User: The target is a bacterial HicB family antitoxin from a type II toxin-antitoxin system, and the binder is an antibody Fv. What is the site like?

Target: MKNYLEYKGYIGTVEFSAEDNCLFGKVIGINDLISFEAQEVSELKEVFEEAVNDCLESCKELGKQPSKTFR

Starting Fv: VH: QVQLVQSGAEVKKPGASVKVSCKASGYTRYEYQREWVRQAPRQGLEWMGEIGPFESEPRLNQKFKDRVTMTRDTSTSTVYMELSSLRSEDTAVYYCARGFFNYIINYWGQGTLVTVSS VL: DIVMTQTPLSLSVTPGQPASISCRSSQSLLDSDGIILLYWYLHKPGQPPQLLIYEASNRASGVPDRFSGSGSGTDFTLKISRVEAEDVGVYYCMQSLQRPLTFGGGTKVEIK

Advisor: The site spans strands, including the target's I34 to E37, a helical face running from E43 to L62, and nearby loops. Numbering is sequential along each chain, not by an antibody scheme. All structures and effects on binding here are computed, not measured.

User: What does VL D33Y+R99N do?

Advisor: It is predicted to be harmless but no help, so the starting design remains the incumbent. VL D33 forms a salt bridge with the target's R71, whereas tyrosine only grazes R71 and G29. VL 99 loses its faint contact with target N31.

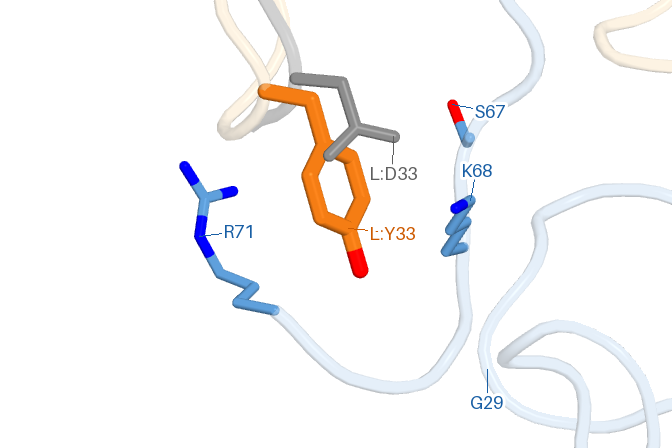
VL D33Y near target G29 and R71, with the old side chain gray, the new one orange and target residues blue. Throughout, dashed lines are the polar contacts of just the one model drawn; the discussion ignores those that don't recur across predictions.

User: And VH R59L?

Advisor: The modelled interaction is about as strong, and the edit is not kept. Leucine gives up the arginine's packing against target L33. New polar contacts elsewhere, to the target's D54 and E61, may compensate.

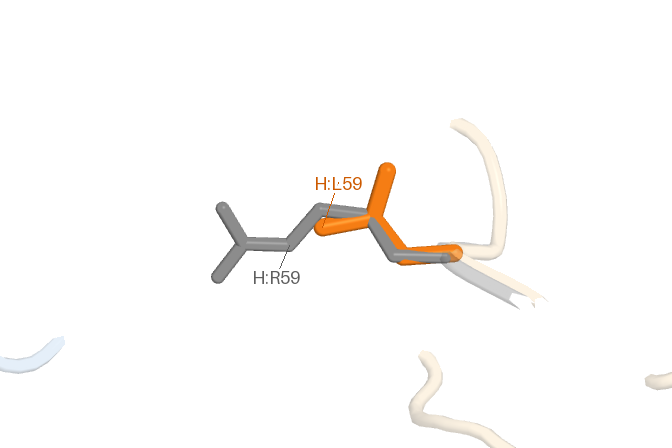
VH R59L, with the old binder overlaid on the new pose and no target residue close enough to draw.

User: What about VH E31F+F101E?

Advisor: The calculation favors this variant, which becomes the incumbent. VH 31 keeps its backbone hydrogen bond with target S35. At VH 101, glutamate gives up the ring's contacts with target I34 and C59, but forms a salt bridge with K64 and hydrogen bonds with Y10 and S67. An acid plausibly suits these polar neighbors, though neither edit can be credited alone.

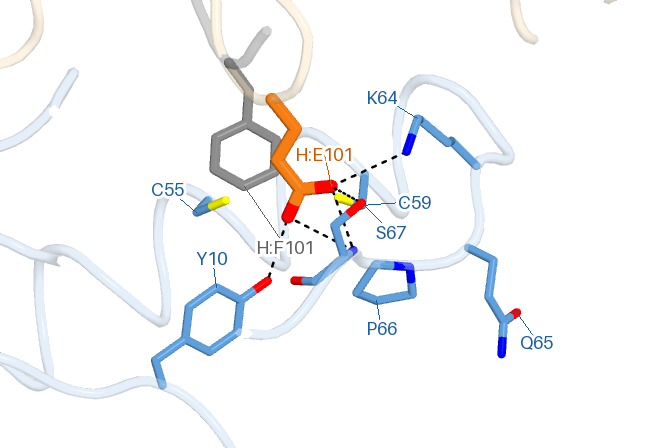
VH F101E among target Y10, K64, P66 and S67.

User: How does VH Y30H+E101Y fare?

Advisor: It is expected to reduce affinity and is dropped. In the incumbent, VH Y30 lies against target F36 and the helix, while VH E101 pairs with target K64. The variant has no reliable predicted pose, so contacts cannot show which edit is responsible.

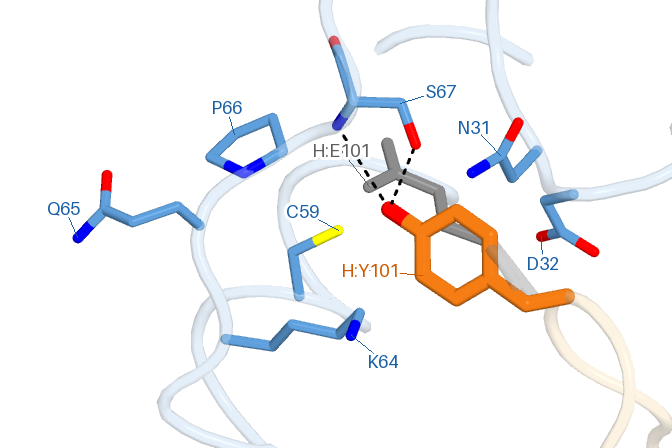
VH E101Y near target N31, D32, K64 and S67.

User: What happens with VH R29K?

Advisor: Predicted affinity hardly moves, so arginine stays. Its salt bridges with the target's E43, E46 and E50 are absent with lysine, which still touches V47 and gains a backbone hydrogen bond with E37.

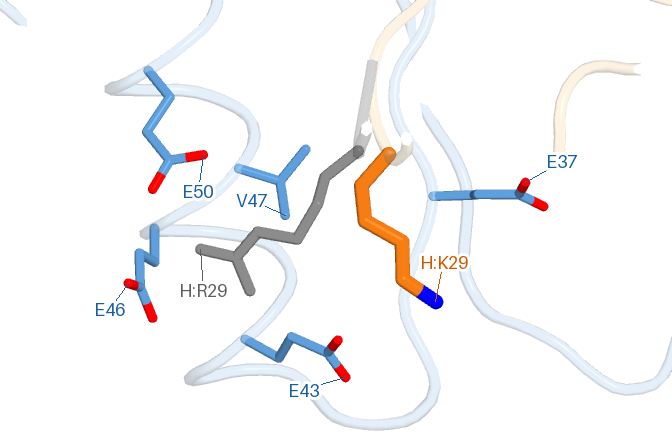
VH R29K beside target E37, E43, E46, V47 and E50.

User: And VH R29F + VL Y54V?

Advisor: The calculation is indifferent, and the incumbent stands. Like lysine, phenylalanine at VH 29 contacts target V47 and the E37 backbone, suggesting that the salt bridges are dispensable. Valine at framework position VL 54 still reaches target L62, but no longer K64.

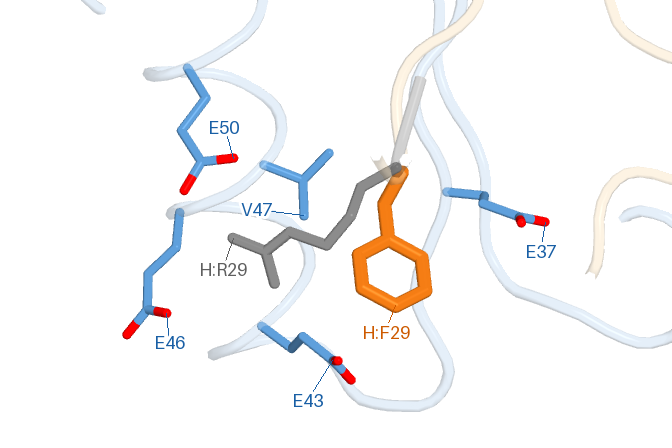
VH R29F beside target E37, E43, V47 and E50.

User: What does VH R98T+F100I give?

Advisor: This pair is predicted to be neutral and is not carried forward. Threonine loses the arginine's salt bridge with target D54 and hydrogen bond with S58. Isoleucine covers the target's S58, C59 and L62 as phenylalanine does. The contacts do not explain why the losses cost so little.

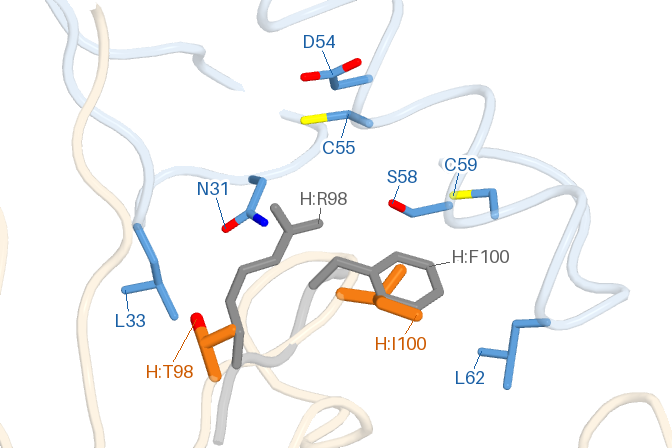
VH R98T+F100I near target D54, S58, C59 and L62.

User: What about VH Y30F?

Advisor: The modelled interaction gets stronger, making this the incumbent. Removing the hydroxyl costs a hydrogen bond with target D54, but the ring stays against F36, V47, E50, A51 and D54 and now touches I34. This largely nonpolar patch between strand and helix seems to prefer a purely hydrophobic ring.

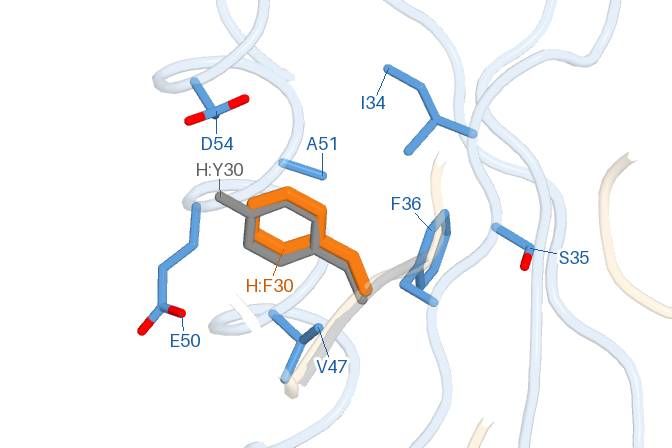
VH Y30F among target I34, F36, V47, A51 and D54.

User: How does VH R29I+Q33I do?

Advisor: It is strongly disfavored by the calculation, and the incumbent holds. VH R29 pairs with the target's E46 and E50, while VH Q33 rests on target L33 and bonds to its backbone. No trustworthy pose emerges for the variant. Since VH 29 tolerates other replacements, a branched side chain at VH 33 is a suspect, but the edits are not separated.

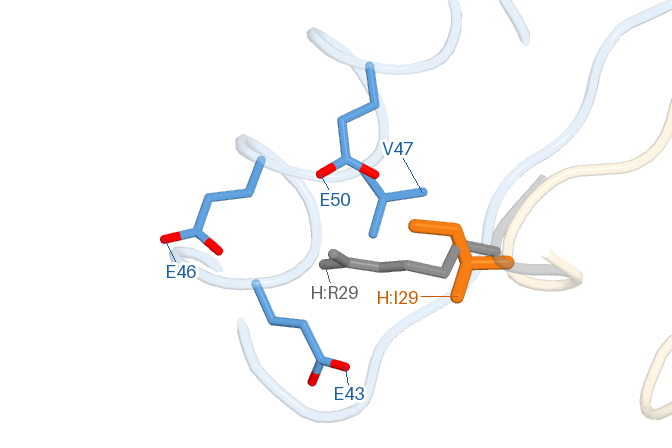
VH R29I near target E43, E46, V47 and E50.

User: And VH P53I?

Advisor: No real change in affinity is expected, so proline remains. In this CDR-H2 position, isoleucine keeps contact with target I34 and S35 and trades L33 for K26 and D32, apparently an even exchange.

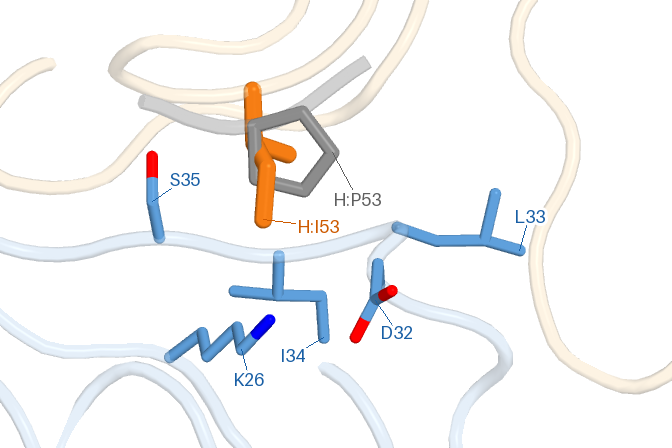
VH P53I near target K26, D32, I34 and S35.

User: What does VH F30H do?

Advisor: It is predicted to be harmful, and phenylalanine stays. Histidine restores the hydrogen bond with target D54 but loses contact with V47. Tyrosine and histidine both make that bond and both trail phenylalanine, so nonpolar packing probably matters more here.

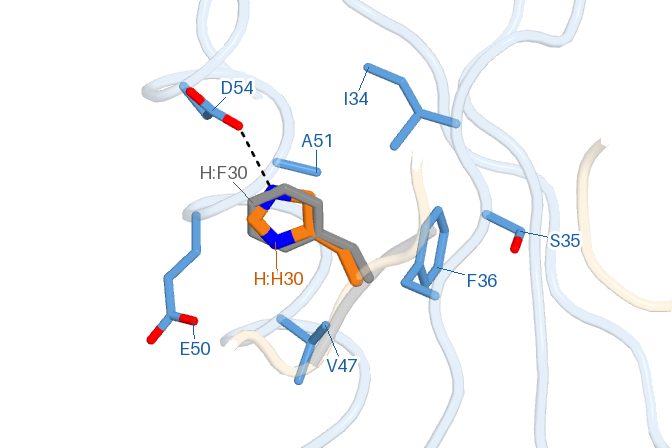
VH F30H among target F36, V47, A51 and D54.

User: What about VH G52L+F54H?

Advisor: This variant is expected to enhance affinity and becomes the incumbent. Where glycine has no stable contact, leucine lies across the target's L33, I34 and S35. Histidine keeps the ring contact with target F24, leaves S17 and D20, and hydrogen-bonds to E37. The added packing, the new bond or both could account for the gain.

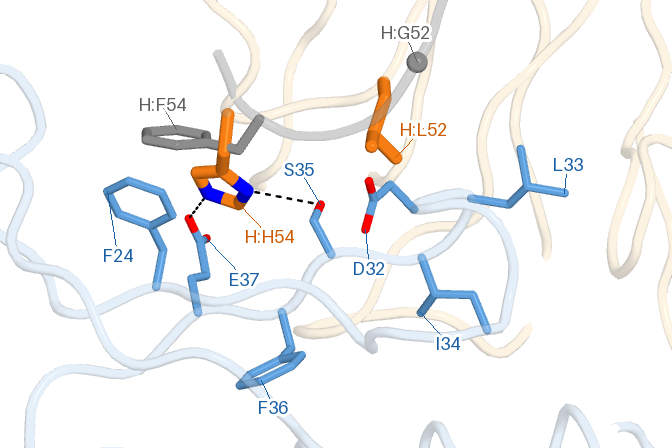
VH G52L+F54H against target F24, L33, I34, S35 and E37.

User: How does VH H54I compare?

Advisor: The modelled interaction gets weaker, so histidine is retained. Isoleucine still touches target F24, but its side chain cannot hydrogen-bond to E37, and nearby VH L52 loses contact with target I34 and S35. Histidine may both engage the acid and help seat the loop.

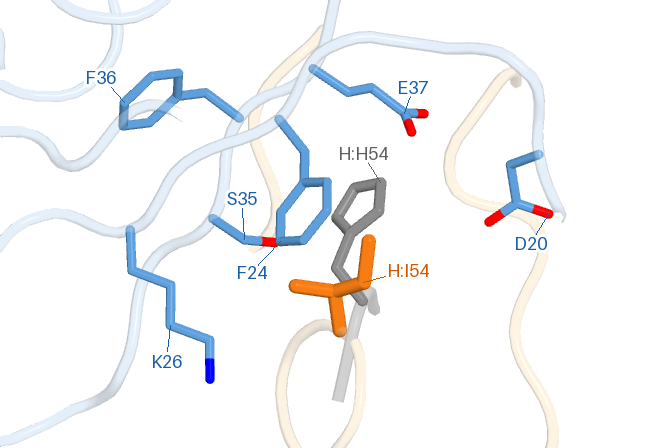
VH H54I near target F24, S35 and E37.

User: And VH F31D+R98K?

Advisor: The pair is predicted to be very harmful and is discarded. Aspartate keeps the backbone bond with target S35 but loses the packing against E37, whose like charge may repel it. Lysine loses the salt bridge with target D54 and only brushes S58. That bridge also disappears in the neutral VH R98T+F100I variant, which points tentatively to VH 31.

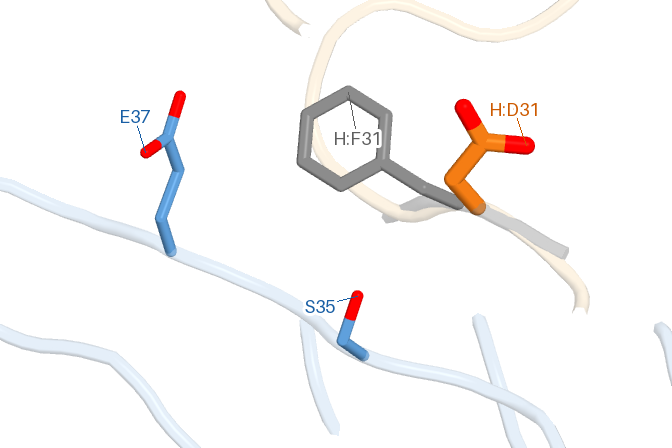
VH F31D beside target S35 and E37.

User: What does VH F31Q do?

Advisor: It is expected to reduce affinity sharply, leaving the incumbent unchanged. The backbone bond with target S35 survives, but the packing against E37 goes, as do the bonds from VH P53 to target S35 and VH R72 to target D20. Glutamine is uncharged, so loss of the ring itself appears costly.

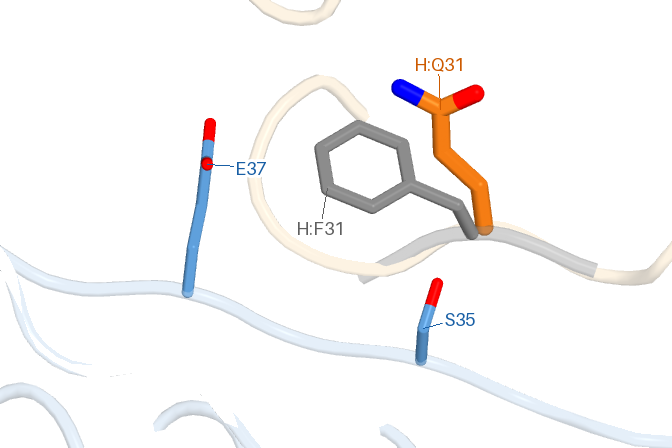
VH F31Q beside target S35 and E37.

User: Which design is best overall?

Advisor: It carries VH Y30F+E31F+G52L+F54H+F101E, with VL unchanged. The calculation favors it far above the start, with moderate confidence in the predicted interface.

Final Fv: VH: QVQLVQSGAEVKKPGASVKVSCKASGYTRFFYQREWVRQAPRQGLEWMGEILPHESEPRLNQKFKDRVTMTRDTSTSTVYMELSSLRSEDTAVYYCARGFENYIINYWGQGTLVTVSS VL: DIVMTQTPLSLSVTPGQPASISCRSSQSLLDSDGIILLYWYLHKPGQPPQLLIYEASNRASGVPDRFSGSGSGTDFTLKISRVEAEDVGVYYCMQSLQRPLTFGGGTKVEIK

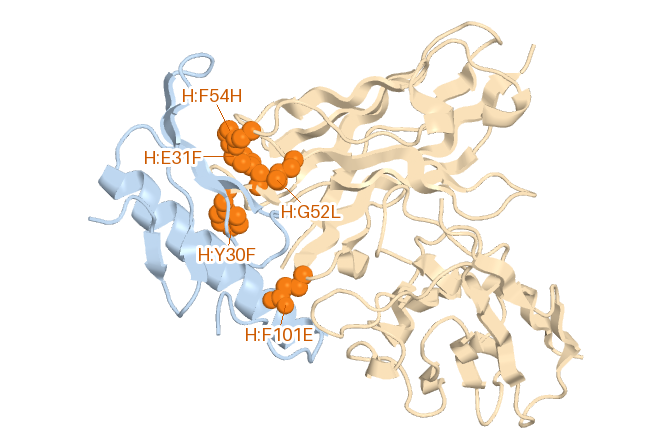
The final complex, with the target pale blue, the binder pale orange and side chains that differ from the start as orange spheres.

User: What does this target want from a binder?

Advisor: The predictions favor an interface carried by VH, with the CDR-H1 backbone at VH 29, 31 and 33 pairing with the target's E37, S35 and L33. They prefer phenylalanine at VH 30, between strand and helix, and at VH 31, against target E37. VH 54 does well with a hydrogen-bonding ring beside target F24 and E37. A hydrophobic leucine at VH 52 and an acid at VH 101, near target K64 and S67, also fit, though each arrives with another edit.

The side chains at VH 29, 53, 59 and 100 look more forgiving. The predictions argue against polar rings at VH 30, glutamine or probably an acid at VH 31, isoleucine at VH 54, and the combination VH R29I+Q33I.